Interviewer: How does a nanobody grip a site where greasy side chains, exposed backbone and an acidic group lie side by side? The target is an mRNA interferase from Caulobacter sp. BK020.

Its sequence is: MVTGGDVARGEVWLANFDPTIGREIQKTRPCVIVSPNELNTTVRTLLVVPMTTKGWVTSFRVPVVFNGKDGLLVPDQMRSIDRRRLRKKLGALAADELETLLGVVRTIFET

The starting nanobody is: DVQLVESGGGLVQPGGSLRLSCAASESNLSKKLMAWYRQGPGEQRELVAVIFPSGDTNYADSVKGRFTISRDNAKNMVYLLMSNLRPEDTAVYYCNRAPNGPWGQGTQVTVSS

Here is the predicted structure of the unmutated complex.
């Protein structure tokens, strides 16, 4: 459970994405907060983009190196989560990395 | 100043091969996240291949098995070896220091019989 300060857009947090069905080992993985800070301070849920070390390169995915680890940002799997799923702040994307990610998110919704 | 220069494009018959090159004037590419993108006519720029600082590589499904990204640290170069080219590979190809690096001018690849 996250206590203390609020979360901010661009921050990278470790979050628990496991379903309530306990058939497999629980997974936690990094994610980027992409919801605007106005919402982050007023509602319980957050919009996040997961980061994975495994996965398929697609036109919408963004390769990054975060904390020395290879990764892919997966905006096509953006989801809403309760902030209580956040475990630990890992840092934040650089501002230009965040802008690149948000640009891809916008592109996904363009006609 | 810092600019990525792509070269090696051209007109090629289906089934042919090309090797694209990416050079930087000032930036050290050897430990950077580097990627090739392409943009076809009227299309959005799409990620094609990535090479991580670790040396690991990853590819778009449409090019896997046909394209190979590589890096020569001594020459500060990144390459894209394209084989078994198809008309749908026709595009301007861009090298980039992903995700936030500057874009170069690109190099045109045209696959046509």
């Amino acid at each position: 459970m996250v206590t203390g300060g609020d979360v901010a857009r661009g921050e990278v947090w470790l979050a628990n994405f496991d379903p309530t069905i306990g058939r497999e080992i629980q997974k936690t993985r990094p994610c980027v907060i992409v919801s605007p800070n106005e919402l982050n301070t007023t509602v319980r849920t957050l919009l996040v983009v997961p980061m994975t070390t495994k996965g398929w390169v697609t036109s919408f995915r963004v390769p990054v190196v975060f904390n020395g680890k290879d990764g892919l940002l997966v905006p096509d799997q953006m989801r809403s989560i309760d902030r209580r799923r956040l475990r630990k702040k890992l840092g934040a994307l650089a501002a230009d990395e965040l802008e690149t990610l948000l640009g891809v998110v916008r592109t996904i919704f363009e006609t | 100043d810092v600019q990525l220069v792509e070269s090696g494009g051209g007109l090629v018959q289906p089934g042919g091969s090309l090797r694209l090159s990416c050079a930087a004037s000032e930036s050290n590419l050897s430990k950077k996240l580097m990627a090739w993108y392409r943009q076809g006519p009227g299309e959005q720029r799409e990620l094609v291949a990535v090479i991580f600082p670790s040396g690991d590589t990853n590819y778009a499904d449409s090019v896997k098995g046909r394209f190979t990204i590589s890096r020569d640290n001594a020459k500060n170069m990144v390459y894209l070896l394209m084989s078994n080219l198809r008309p749908e590979d026709t595009a301007v190809y861009y090298c980039n220091r992903a995700p936030n690096g500057p874009w170069g001018q690109g190099t045109q690849v045209t696959v046509s019989s």

Designer: It has to cover apolar surface without stranding polar groups. Here the binder's CDR1, CDR2, CDR3 and framework meet the target around its Val62 to Val65 strand, with Trp56, Val57 and Asp70 nearby. Numbering is sequential along each chain, not an antibody scheme. All structures and outcomes here are computed predictions, plausible but untested. Each variant is compared with the baseline, the best design so far.

Interviewer: The binder's Ala98, in CDR3, just grazes the target's Pro63. What does A98S do?

Designer: It is inferior by the score, with no reliable binding pose. A hydroxyl may be poorly satisfied beside that apolar ring.

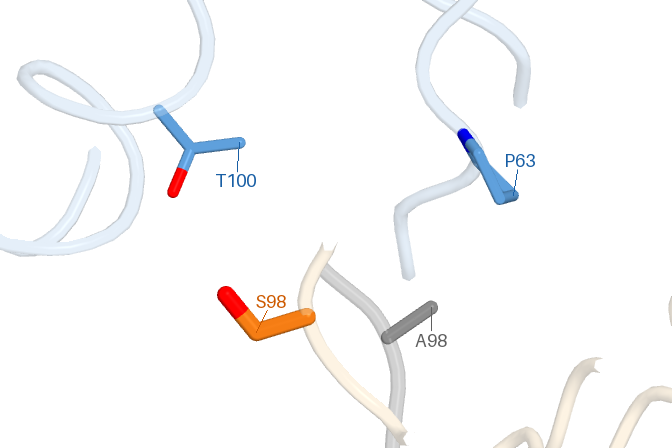
A98S is overlaid on the baseline pose near target Pro63 and Thr100, with the old side chain gray, the new one orange and target residues blue. Here and below, any dashes link polar atoms that lie close in one sampled model; a bond that most other predictions lack is treated as absent in the text.

Interviewer: What about D56N with N100D? The binder's Asp56, in CDR2, sits near the like charge of target Asp70, and its Asn100, in CDR3, touches and hydrogen-bonds to target Asp96.

Designer: The pair is predicted to be tolerated, with no gain, so the baseline stays. Asn56 hydrogen-bonds to Asp70, but the new Asp100 faces Asp96. Relieving one repulsion while creating another may cancel out.

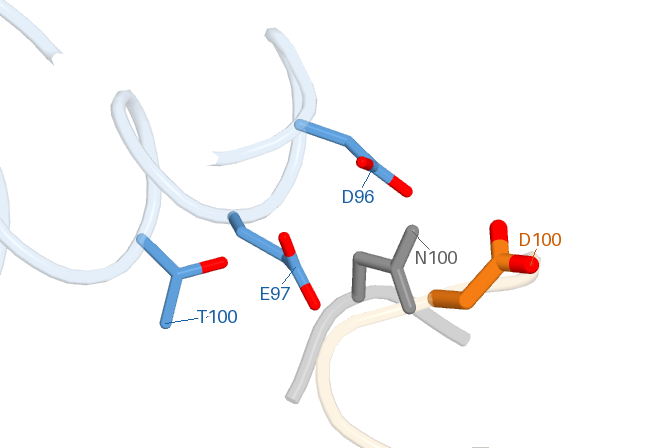
N100D is shown with target Asp96, Glu97 and Thr100.

Interviewer: And L33I with S54W? The binder's Leu33, in CDR1, rests on target Pro63, Val64 and Val65, while its Ser54, in CDR2, hydrogen-bonds to Asp70.

Designer: That is predicted to be severely damaging, and the model cannot place the binder with confidence. Swapping a small hydrogen-bond donor for a bulky indole is the more drastic change, but this variant cannot separate the two.

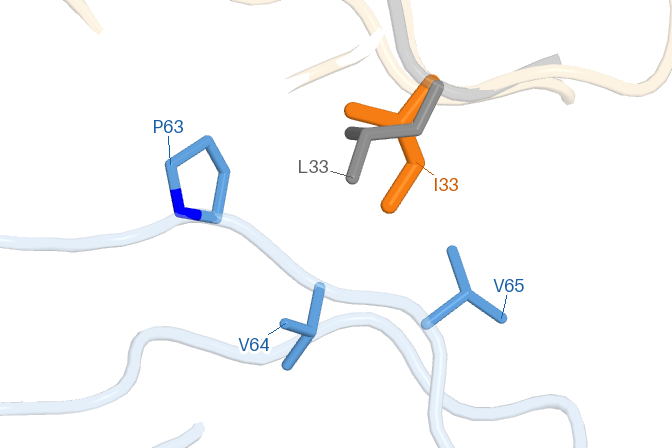
L33I is overlaid on the baseline pose beside target Pro63, Val64 and Val65.

Interviewer: Suppose the same leucine on that strand takes L33K.

Designer: The variant is inferior by the score and has no dependable pose. Burying a charge against proline and valines is probably costly.

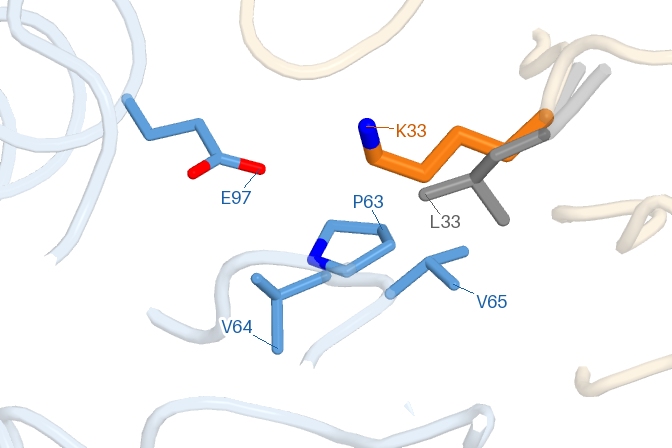
L33K is shown with target Pro63, Val64, Val65 and Glu97.

Interviewer: P53Y and P99M replace two binder prolines. Pro53, in CDR2, contacts target Val65, and Pro99, in CDR3, contacts Val62 and Glu97.

Designer: Together they are far inferior by the score, and no convincing complex emerges. Proline restricts the backbone, so either loop may lose a useful shape.

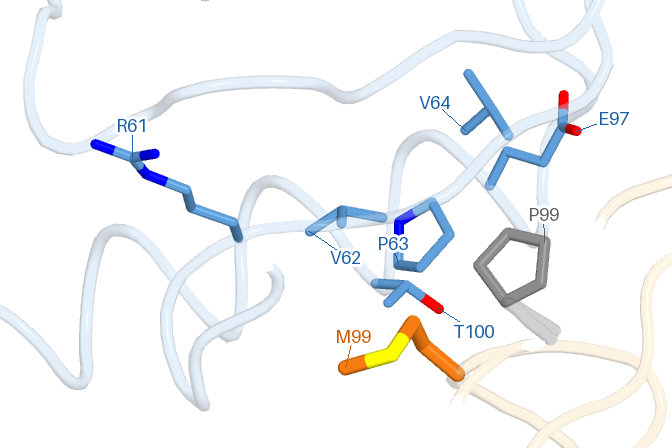
P99M is shown with target Arg61 to Val64, Glu97 and Thr100.

Interviewer: How about F52T with S54A? The binder's Phe52, in CDR2, covers target Pro63, Asp70 and Gly71, and Ser54 has its bond to Asp70.

Designer: This is predicted to be very damaging, leaving the pose uncertain. Removing both a broad ring and a hydroxyl likely costs packing and polar pairing at once.

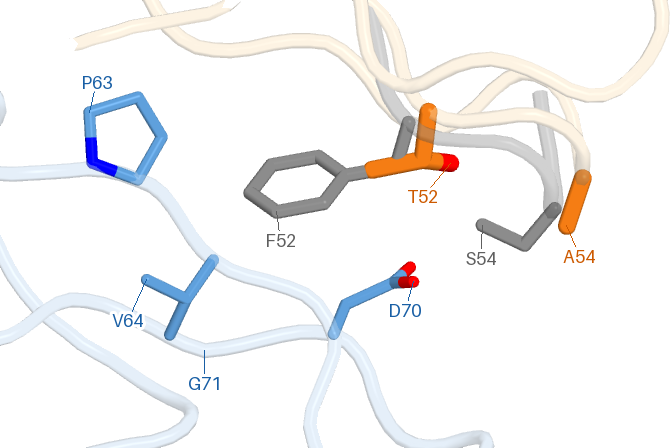
F52T and S54A are overlaid on the baseline pose near target Pro63, Val64, Asp70 and Gly71.

Interviewer: F52W changes that same ring, and comes with D56N, at the aspartate facing target Asp70.

Designer: The variant is superior by the score and becomes the baseline. Trp52 keeps the ring's contacts and adds hydrogen bonds to the backbone of target Val64 and Gly71. Asn56 replaces a repulsion with a hydrogen bond to Asp70. Either edit, or both, could explain the gain.

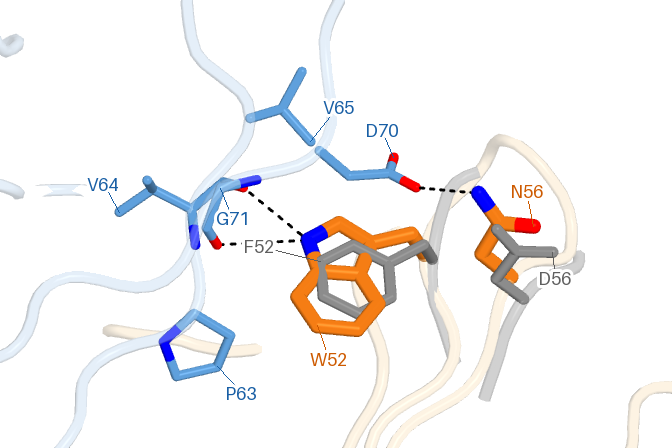
F52W and D56N are shown with target Pro63 to Val65, Asp70 and Gly71.

Interviewer: The binder's Ser54 hydrogen-bonds to that acidic Asp70. What happens with S54K?

Designer: It is predicted to be strongly damaging. Lys54 bonds to the backbone of target Gly68 and forms no salt bridge with Asp70. Opposite charge is apparently not enough, and serine's short reach may be what suits this spot.

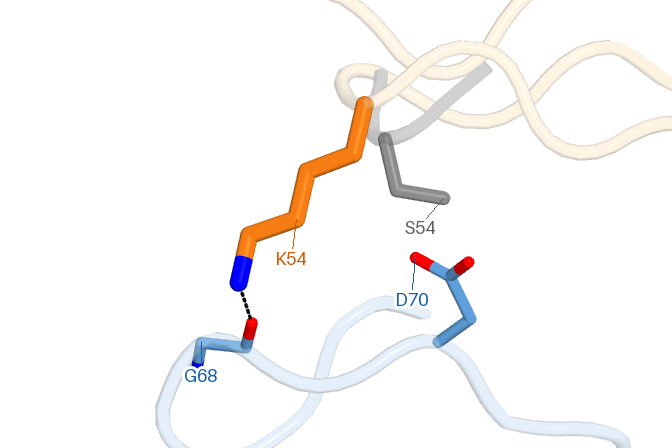
S54K is shown with target Gly68 and Asp70.

Interviewer: Take W52T, where the binder's tryptophan spans target Pro63, Asp70 and Gly71 and makes two backbone hydrogen bonds.

Designer: By the score it is inferior. The binder adopts a different pose, with Thr52 touching only Pro63. Threonine seems too small to cover the patch.

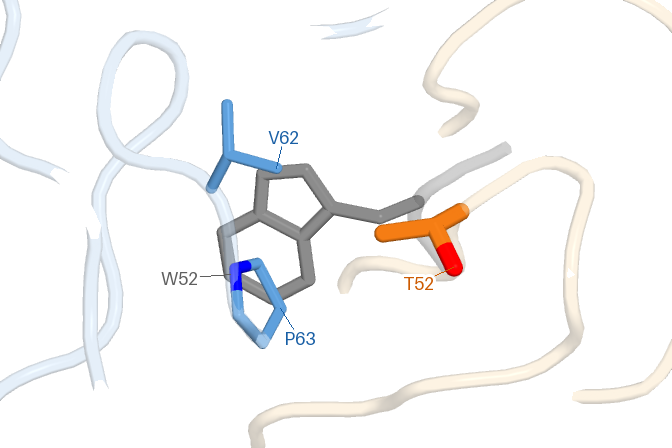
W52T is shown near target Val62 and Pro63, with the old binder overlaid on the new pose.

Interviewer: The binder's Asn58, in CDR2, hydrogen-bonds to the backbone of target Gly55 and leans on Val57. How does N58W fare?

Designer: It is far inferior by the score. Trp58 still touches Val57, but the pose shifts. Binder Pro99 gains target Thr100, while binder Leu47 leaves Val57, and the bonds from Trp52 to Gly71 and Asn100 to Asp96 disappear. The indole is probably too bulky here.

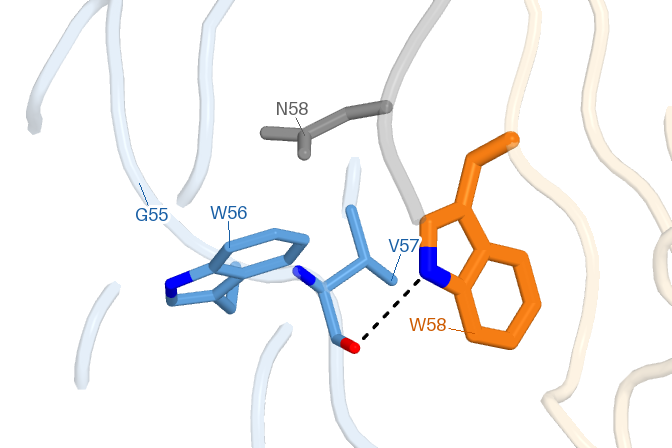
N58W is shown with target Gly55, Trp56 and Val57.

Interviewer: What about W52K, replacing the binder's ring over target Pro63, Asp70 and Gly71?

Designer: The edit is predicted to be highly damaging, and no trustworthy pose remains. Even with an acid nearby, a flexible charged chain is likely a poor substitute for a flat aromatic face.

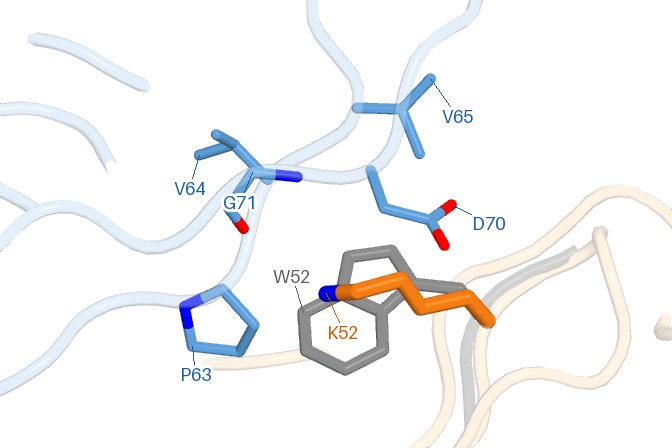
W52K is overlaid on the baseline pose near target Pro63 to Val65, Asp70 and Gly71.

Interviewer: A98N and N100S both alter the binder's CDR3, where Ala98 brushes target Pro63 and Asn100 bonds to Asp96.

Designer: The pair is inferior by the score. Asn98 hydrogen-bonds to target Asp96 and Thr100, Ser100 also bonds to Thr100, and binder Pro99 trades Val62 for Thr100. Those exposed bonds compete with water and may not repay the lost apolar contact.

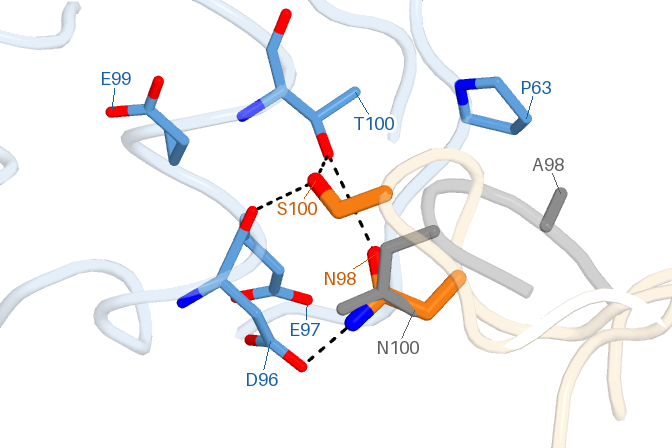
A98N and N100S are shown with target Pro63, Asp96, Glu97, Glu99 and Thr100.

Interviewer: And A98Y, at that alanine on the edge of target Pro63?

Designer: It is predicted to be advantageous and is carried forward. Tyr98 lies against both Val62 and Pro63, plausibly filling space alanine leaves open. In the binder's framework, Leu47 gains contact with target Thr58 and a bond from its backbone to Ser59. Binder Pro99 moves from Val62 to Thr100, and the gain survives losing the bonds from Trp52 to Gly71 and Asn100 to Asp96.

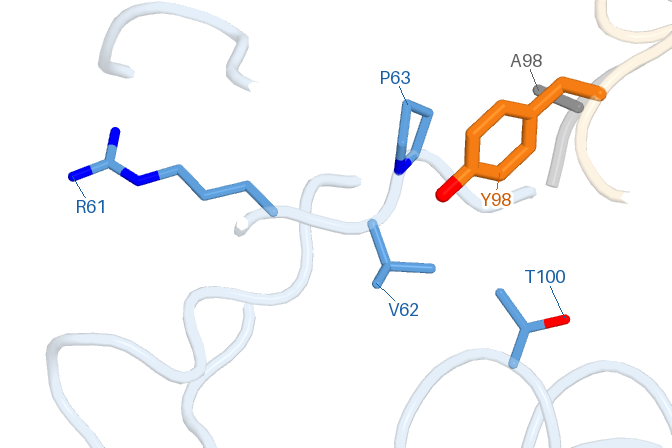
A98Y is shown with target Arg61, Val62, Pro63 and Thr100.

Interviewer: N58L returns to the binder asparagine that bonds to target Gly55 and touches Val57.

Designer: This variant is superior by the score, making it the new baseline. Leu58 gives up the hydrogen bond and keeps Val57. A medium apolar side chain seems to suit that valine without tryptophan's bulk.

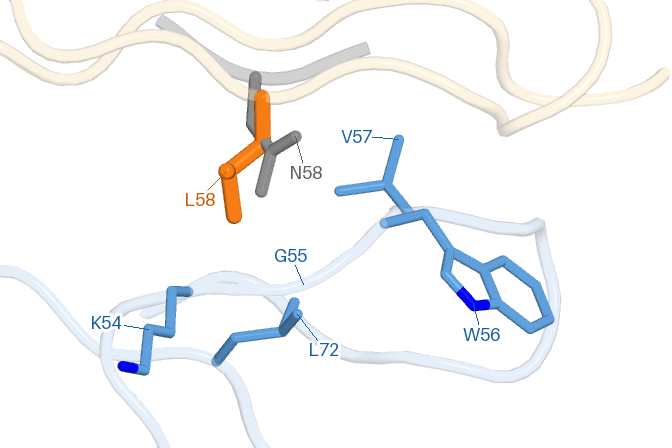
N58L is shown with target Lys54 to Val57 and Leu72.

Interviewer: What does P53L do to the binder proline resting on target Val65?

Designer: It is predicted to be severely damaging. Leu53 makes no lasting target contact, and binder Leu47 loses Thr58. Proline may matter for shaping CDR2, which another apolar residue would not reproduce.

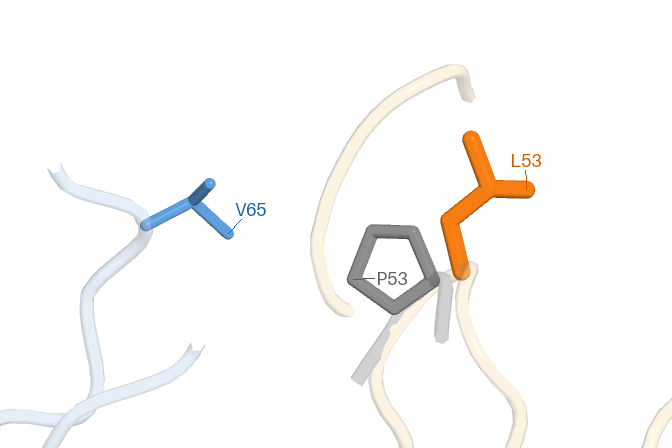
P53L is shown with target Val65.

Interviewer: The binder's Trp52 now contacts target Pro63 and Asp70 and bonds to the Val64 backbone. What about W52F?

Designer: It is about level by the score, so tryptophan stays. Phe52 touches Pro63, Val65 and Asp70. Binder Leu58 gains target Leu72, while binder Val50 loses Val57. Aromatic coverage appears to matter more than the indole's hydrogen bond.

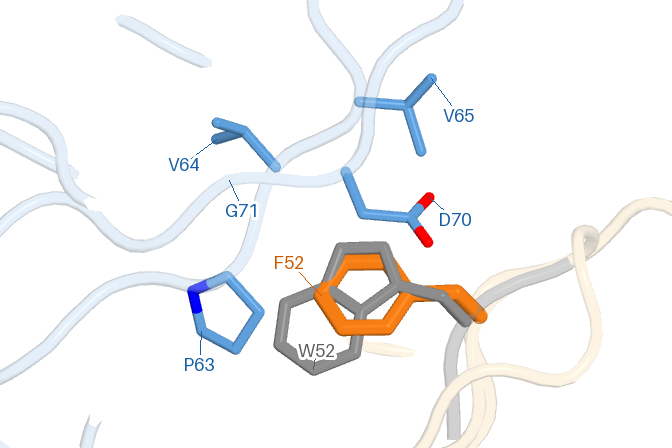
W52F is shown with target Pro63 to Val65, Asp70 and Gly71.

Interviewer: Consider L33I with G101S. The binder's Leu33 now touches target Pro63 and Val64, and its Gly101, in CDR3, has no stable contact.

Designer: The pair is predicted to be advantageous, and both edits join the baseline. Ile33 reaches Val65 as well, while binder Pro53 loses it. Ser101 has no stable contact either. Isoleucine may fit better, or serine may steady the loop, and the credit cannot be divided. It does suggest that S54W was the trouble in the earlier pairing with L33I.

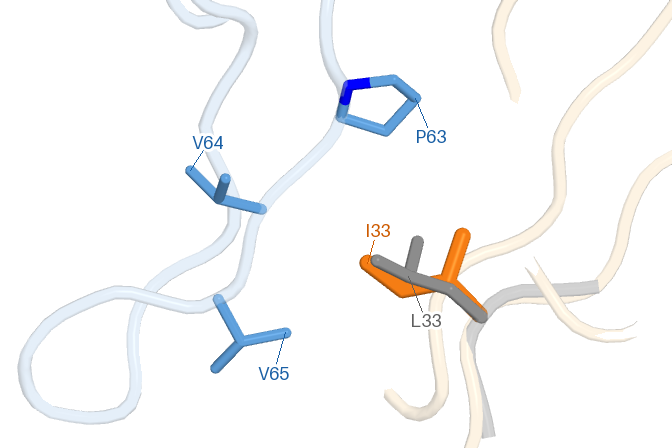
L33I is shown with target Pro63, Val64 and Val65.

Interviewer: How does W52F fare on this baseline, where the tryptophan has the same contacts with target Pro63, Asp70 and Val64?

Designer: It is predicted to be tolerated without benefit, and Trp52 remains. Phe52 covers Pro63 and Asp70 but lacks the backbone bond. Again binder Leu58 picks up Leu72 and Val50 loses Val57, so the two rings look roughly interchangeable.

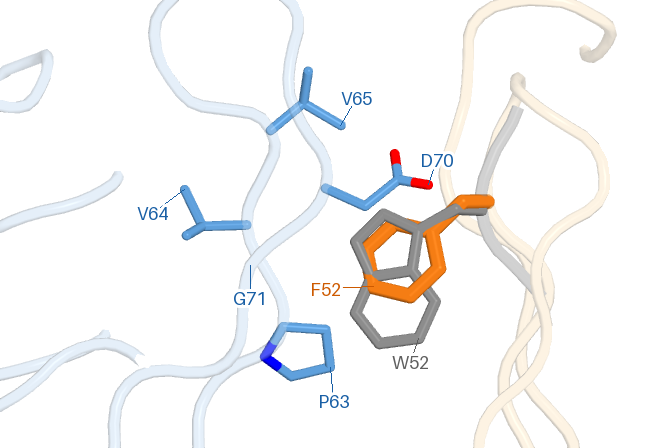
W52F is shown beside target Pro63, Val64, Val65, Asp70 and Gly71.

Interviewer: Which design is best overall?

Designer: The one carrying L33I, F52W, D56N, N58L, A98Y and G101S. It is far superior to the start by the score, with a confidently predicted interface.

Its sequence is: DVQLVESGGGLVQPGGSLRLSCAASESNLSKKIMAWYRQGPGEQRELVAVIWPSGNTLYADSVKGRFTISRDNAKNMVYLLMSNLRPEDTAVYYCNRYPNSPWGQGTQVTVSS

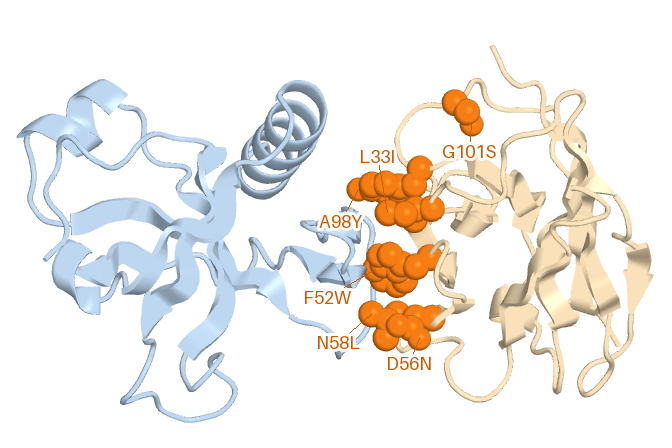
The whole final complex shows the target in pale blue, the binder in pale orange and the changed side chains as orange spheres.

Interviewer: So what does this target want from a binder?

Designer: The predictions favor apolar cover around the target's Pro63, supplied by the binder's Ile33, Val50, Tyr98 and an aromatic ring at 52, either tryptophan or phenylalanine. At target Asp70 they favor compact, neutral hydrogen-bond donors, Ser54 and Asn56. Target Val57 suits medium apolar side chains, the binder's Leu47, Val50 and Leu58. Binder Tyr59 also pairs backbone to backbone with Val57, and Asp61 rests on target Trp56, though neither is varied here.

They favor keeping the binder's Pro53, even though it ends up off the target. They disfavor lysine at binder positions 33, 52 and 54, threonine at 52, tryptophan at 58, small polar residues at 98 and probably an acid facing an acid. On this site, well-fitted packing appears to count for more than additional hydrogen bonds.